Researcher: The target is a helix-turn-helix protein from Paracoccaceae: MAGEGGEHWTKMIRQNMEYPAWRALSPYAQALYPWIKLEWKGPSNNNNGRIQMSVRQAAHLLGCSTKTGAKALIELQQKGWIVVTQVAVLGVKGKARAHSYELTEIALPKGLGDVSAAKGNPVPRNLFRDWRPGDDFPVAEVRTNNPCRKNGI

The starting design is a 67-residue minibinder: MSTKKEIWISDKASILDVELFVLDNRLYNFAKRIENGEFDEAIKEEIKKFLKESPKTLIKAAKALLS

Structure prediction before any mutation:
Amino acid sequence: MAGEGGEHWTKMIRQNMEYPAWRALSPYAQALYPWIKLEWKGPSNNNNGRIQMSVRQAAHLLGCSTKTGAKALIELQQKGWIVVTQVAVLGVKGKARAHSYELTEIALPKGLGDVSAAKGNPVPRNLFRDWRPGDDFPVAEVRTNNPCRKNGI
Amino acid sequence: MSTKKEIWISDKASILDVELFVLDNRLYNFAKRIENGEFDEAIKEEIKKFLKESPKTLIKAAKALLS
């Protein structure tokens, strides 16, 4: 492990935080997002699409309840800031207790996501740019007991 | 734009540092909305709520850091 990991920074871009999708986030979700973005290791070691954040970790970073942390993670999905790339599944590859996420501000690493339509390098999806009130993006539940869904779908 | 187009946050940030980031960005967004002509009663109520709640939030964060 190199000593270069002593301090890590992330960049929050004011222009992106002017979109309706940012203003619609609760203060908790707005605070959580930079912590998730700090898990991104930069362009030379691009782990976007494999970033994990558990509800417990979110609650700890925010100094709040696990219910509040879970809600913040759901809001970030709803407003197009993050996308679940792999759902947490008990017993698969050990104990995956957290979803894996893509930050839509950042391009996925080559070969992980789809190839761009132009056969070039992947580009950021920036889903939050297209969000409008009443038009939330799909979410994957976070630490759920999946209530009765009738008929197993 | 000036040197404030980007805000850098360290992985060594405290809870208070991130709370201040959120408050600063909300204030910035209010200023931009006003500059764009958004002066209706809705934004006024949002600003009043922000000004009423912000000192309490900062005090709570500071107390958490002292523990």

How does it sit?

Modeller: Its strand, Glu6 to Ser10, pairs with the target's strand around Thr10 and Met12. Its first helix lies across target Met17, Ala31, Pro34 and Trp35. Nothing here is measured: structures and binding effects alike are computed.

Researcher: The first step is W8Q+F21I. What do those residues touch?

Modeller: Trp8 covers target Trp9, Thr10 and Lys11, while Phe21 rests on target Met12, Met17 and Pro34. The pair comes out far behind in the prediction, with no reliable pose. Both mutations remove a broad aromatic surface, and either could be responsible.

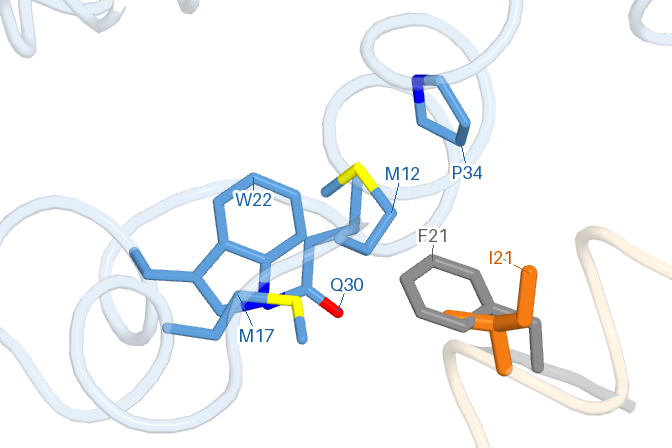
F21I overlaid on the reference pose (old side chain gray, new orange), with target Met12, Met17 and Pro34 in blue. Dashes in these pictures mark polar contacts in a single prediction; the discussion ignores those that don't recur across predictions.

Researcher: And K4R+I7E?

Modeller: Lys4's backbone hydrogen-bonds to target Arg14. Ile7 lies against that arginine and pairs backbones with target Met12. This is expected to hurt badly, and the placement becomes uncertain. A glutamate near arginine looks attractive, but isoleucine's nonpolar bulk and preference for strands may matter more.

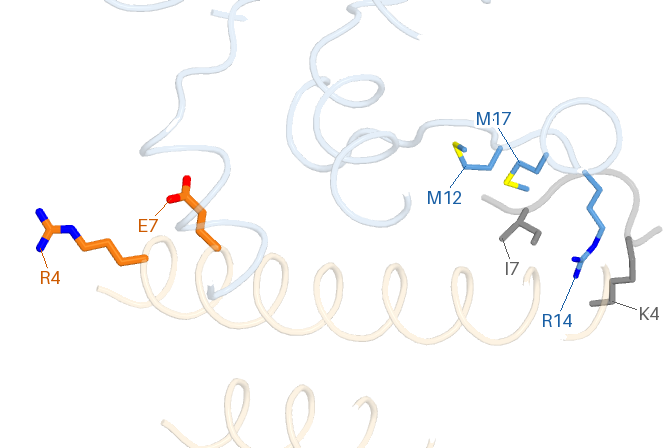
K4R+I7E overlaid on the reference pose, by target Met12 and Arg14.

Researcher: What about I9A+V22T?

Modeller: Ile9 pairs with target Thr10 and nestles against Met12 and Pro34; Val22 meets target Pro27, Gln30 and Ala31. The prediction puts this far behind, without a dependable complex. Alanine probably leaves a cavity, while threonine brings a hydroxyl onto a largely nonpolar patch.

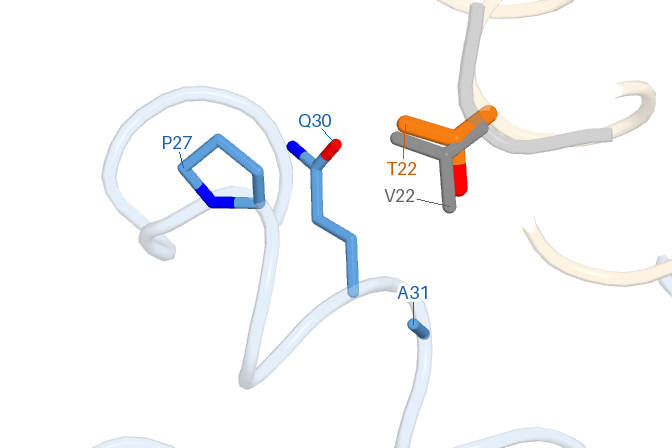
V22T overlaid on the reference pose, by target Pro27, Gln30 and Ala31.

Researcher: K5F+I7K?

Modeller: Lys5 and Ile7 bond to the target backbone at Arg14 and Met12. A large loss is predicted, with no settled pose. Lys7 would put like charge beside target Arg14, though Phe5 may share the blame.

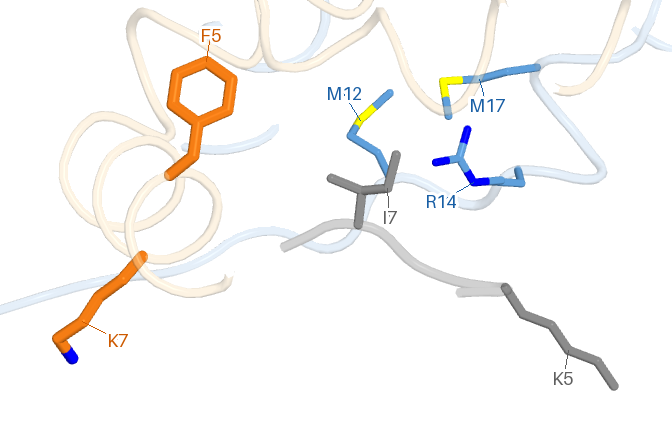
K5F+I7K overlaid on the reference pose, by target Met12 and Arg14.

Researcher: How does D11S+D24Q fare?

Modeller: Asp11 hydrogen-bonds to the backbone of target His8 and touches Leu38. Asp24 forms a salt bridge with target Arg14. The variant falls far behind in the prediction and lacks a trustworthy pose. Glutamine can hydrogen-bond, but cannot balance arginine's charge, and serine may anchor the loop poorly.

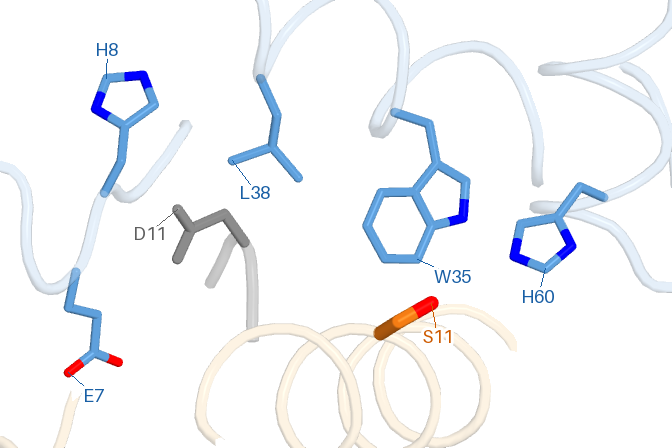
D11S overlaid on the reference pose, by target His8 and Leu38.

Researcher: And D11K+D24A?

Modeller: The same aspartates change, facing target His8 and Arg14. This too is expected to hurt severely, leaving the docking unresolved. Since both acids go together again, their contributions can't be separated.

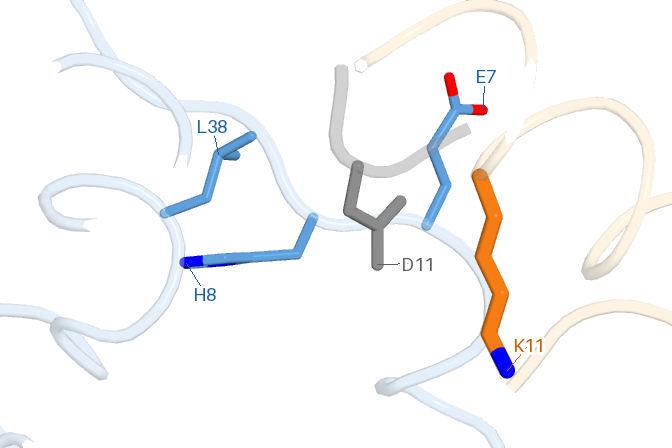
D11K overlaid on the reference pose, by target Glu7, His8 and Leu38.

Researcher: What about S10P+T57I?

Modeller: Ser10 hydrogen-bonds to target Glu7 and touches Trp9. Thr57, in the second helix, has no lasting target contact. The pair comes out ahead in the prediction and becomes the reference. Ile57 now rests on target Pro27, a plausible hydrophobic gain. Pro10 only grazes the target, and binder Asp11 and Arg26 each lose some hydrogen bonding, so proline may simply be tolerated.

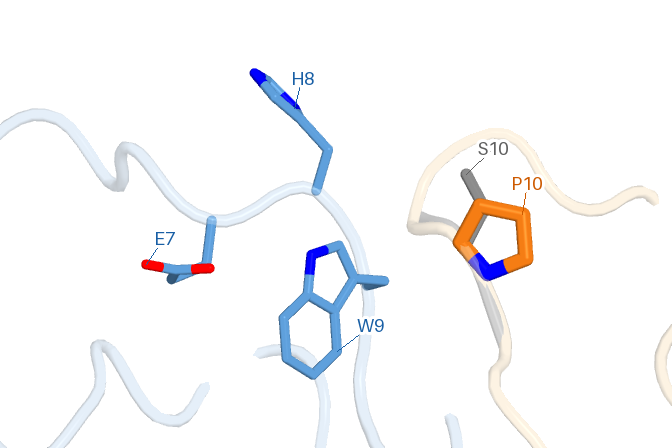
S10P beside target Glu7, His8 and Trp9.

Researcher: From there, S2W+V18G?

Modeller: Ser2's backbone bonds to target Arg14, and Val18 sits against target Ala31 and Trp35. The prediction leaves this far behind, with no credible placement. Glycine strips away packing and tends to loosen helices, although the bulky Trp2 could also interfere.

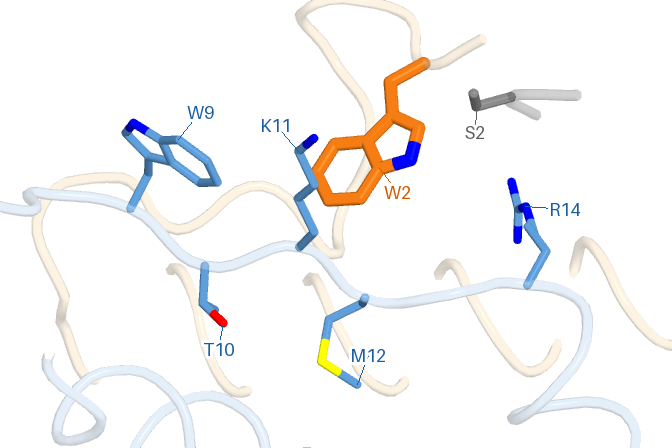
S2W overlaid on the reference pose, by target Lys11, Met12 and Arg14.

Researcher: R26Q+E53K?

Modeller: Arg26 skims target Pro27 and Gln30; Glu53 brushes the same proline. These mutations are expected to hurt, so the reference stays. Gln26 gains a hydrogen bond to target Gln30, while Lys53 remains peripheral. The contacts don't explain the loss.

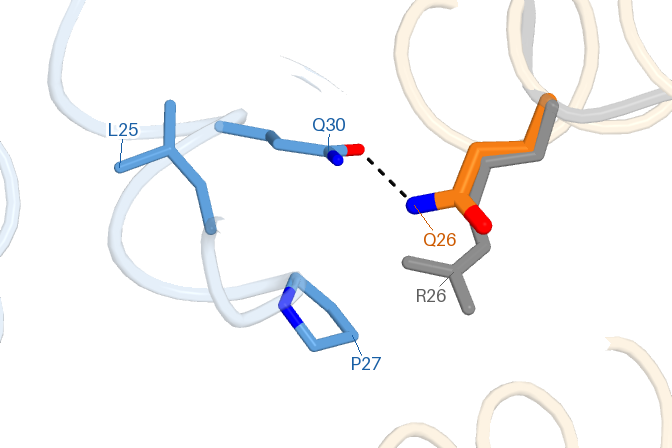
R26Q beside target Pro27 and Gln30.

Researcher: What happens with I15T+D24N?

Modeller: Ile15 leans on target Leu61, and Asp24 pairs with target Arg14. The result is far behind in the prediction, its pose unreliable. Asparagine keeps aspartate's shape without its charge, which again points to the salt bridge, but threonine also reduces a hydrophobic surface.

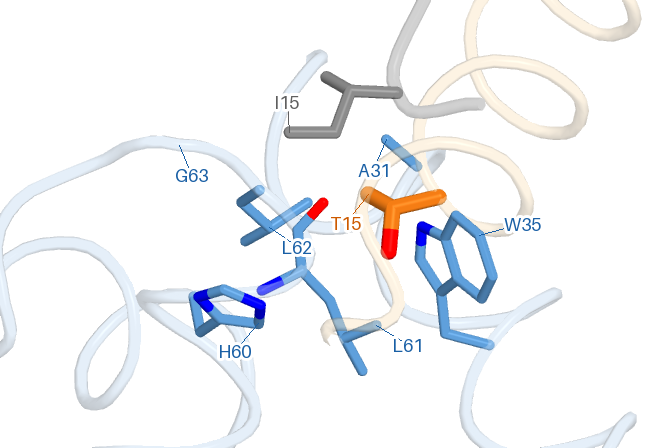
I15T overlaid on the reference pose, by target Trp35, Leu61 and Leu62.

Researcher: And P10S+Y28R?

Modeller: Pro10 lightly contacts target His8, Trp9 and Leu38. The binder's Tyr28 lies against target Arg14. Together the mutations are expected to hurt greatly, and no clear pose emerges. Replacing an aromatic neighbor of arginine with another arginine plausibly trades packing for repulsion.

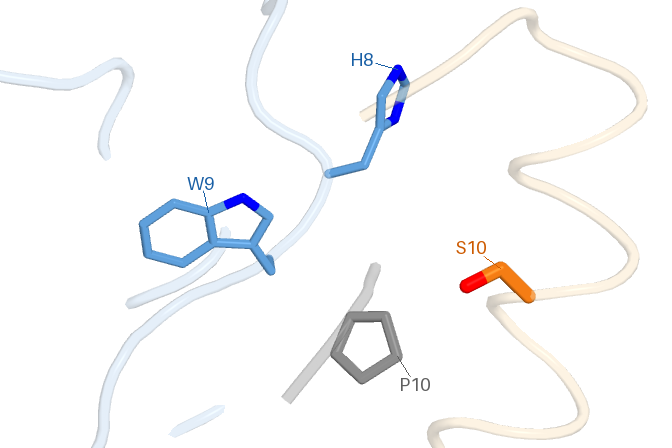
P10S overlaid on the reference pose, by target His8 and Trp9.

Researcher: What about K32N+K60L?

Modeller: Lys32 touches target Glu18, while Lys60 hydrogen-bonds to the target's Tyr28 and contacts Cys64. This comes out behind in the prediction. Asn32 and Leu60 hardly reach their partners, though binder Arg26 regains its bond to target Gln30. The lysines' length and polar tips probably suit these edges.

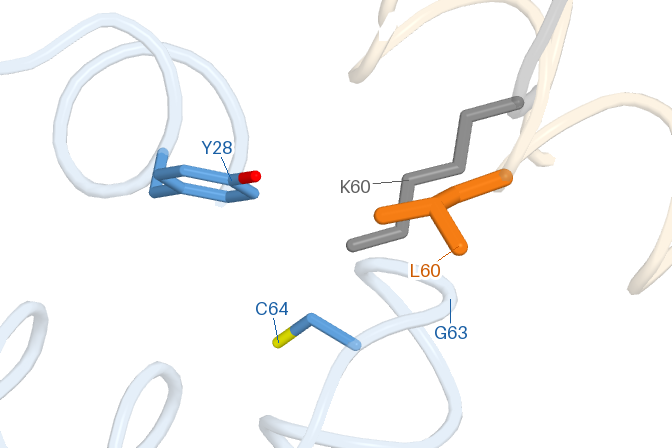
K60L beside target Tyr28, Gly63 and Cys64.

Researcher: I7Q+N25K?

Modeller: Ile7 flanks target Arg14; Asn25 hydrogen-bonds to that arginine and touches target Met17. A steep predicted loss follows, without a convincing complex. Lys25 would crowd the arginine with positive charge. Acidic, basic and neutral polar replacements of Ile7 have now all fared poorly, though always alongside another mutation.

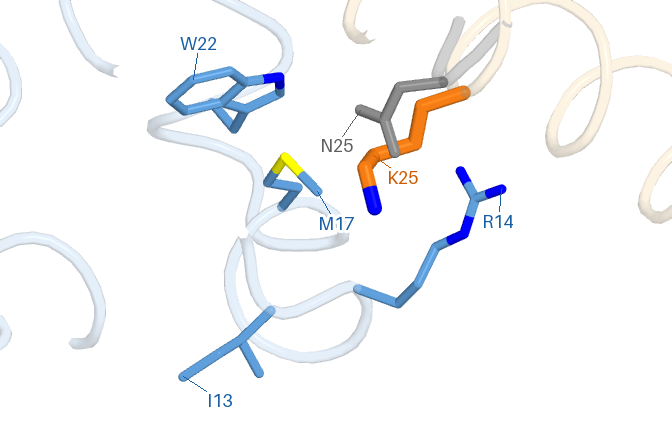
N25K overlaid on the reference pose, by target Arg14 and Met17.

Researcher: How about I9R+E53Y?

Modeller: Ile9 fills the space by target Met12 and Pro34, whereas Glu53 scarcely meets target Pro27. The variant lands far behind in the prediction, its position uncertain. A charge in Ile9's nonpolar site seems the likelier cause.

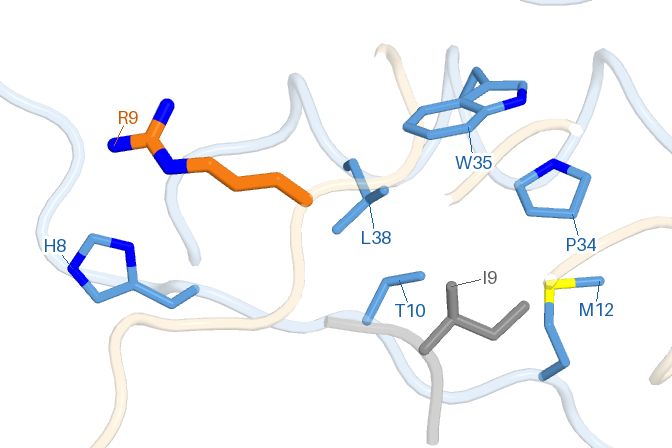
I9R overlaid on the reference pose, by target Thr10, Met12 and Pro34.

Researcher: K5R+F21R?

Modeller: Lys5 holds target Arg14 through the backbone, and Phe21 covers target Met12, Met17 and Pro34. The pair is expected to hurt heavily, and yields no firm pose. Arg5 could keep a backbone bond, so suspicion falls on losing the ring, as with F21I.

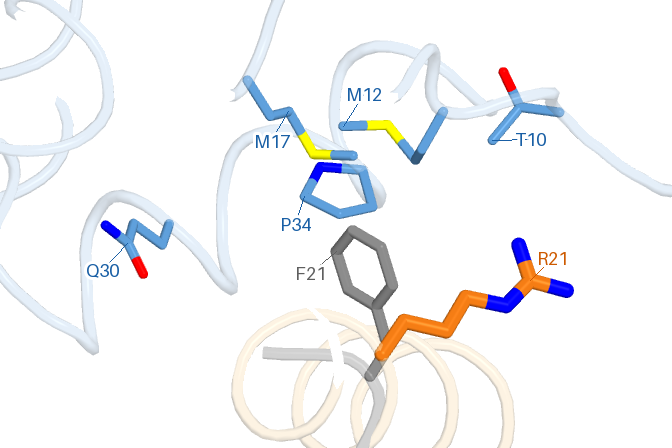
F21R overlaid on the reference pose, by target Met12, Met17 and Pro34.

Researcher: And P10S+V18A?

Modeller: Pro10 grazes the target's strand, and Val18 contacts target Ala31 and Trp35. This ends up far behind in the prediction, with no dependable placement. Alanine suits helices, so missing bulk may be the problem it shares with glycine here.

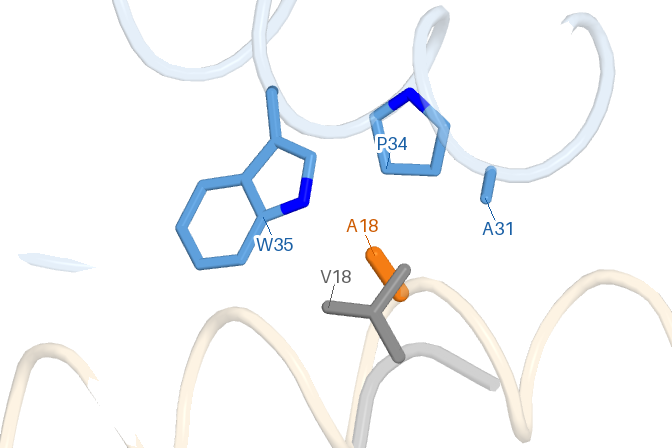
V18A overlaid on the reference pose, by target Ala31, Pro34 and Trp35.

Researcher: What about P10S+E19Q?

Modeller: Pro10 has those same faint contacts, and Glu19 just brushes target Ala31. The pair comes out ahead in the prediction and becomes the reference. Ser10 recovers its hydrogen bond to target Glu7, Asp11 regains its contacts with target His8 and Leu38, and Val22 packs against target Pro27. Gln19 only skims the surface. The restored contacts may explain the gain, though neither mutation is isolated. It also suggests that Y28R and V18A drove the earlier losses involving P10S.

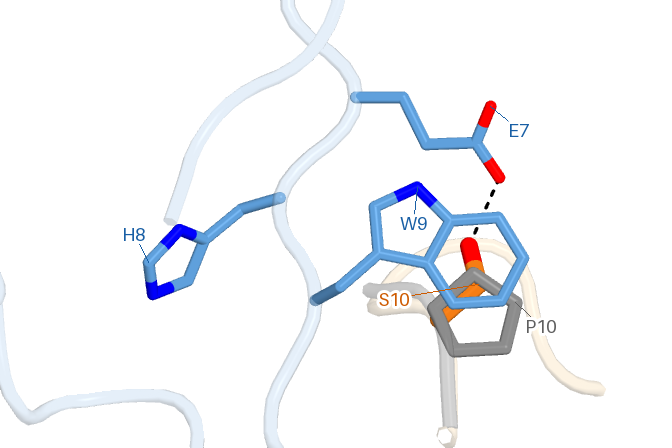
P10S beside target Glu7, His8 and Trp9.

Researcher: Which design is best overall?

Modeller: This reference, which differs from the start by E19Q+T57I. It comes out ahead of the start in the prediction, with a confidently modelled interface.

Its sequence is: MSTKKEIWISDKASILDVQLFVLDNRLYNFAKRIENGEFDEAIKEEIKKFLKESPKILIKAAKALLS

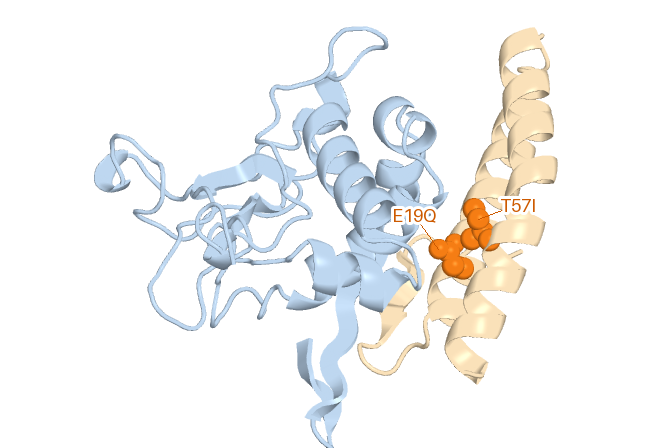
The final complex, target pale blue and binder pale orange, with E19Q and T57I as orange spheres.

Researcher: So what does this target want from a binder?

Modeller: Mutations came in pairs, so individual roles are inferred. The predictions favor a strand paired with the target's, carrying nonpolar Ile7 and Ile9, aromatic Trp8, and polar Ser10 and Asp11 at its end. They favor Phe21's ring over target Met12, Met17 and Pro34, with branched hydrophobic side chains at binder positions 15, 18, 22 and 57. Target Arg14 appears best served by acidic Asp24, polar Asn25 and aromatic Tyr28, and the edges by the long Lys32 and Lys60. The predictions argue against shrinking or charging the hydrophobic core, removing the aspartates, or placing positive side chains against target Arg14.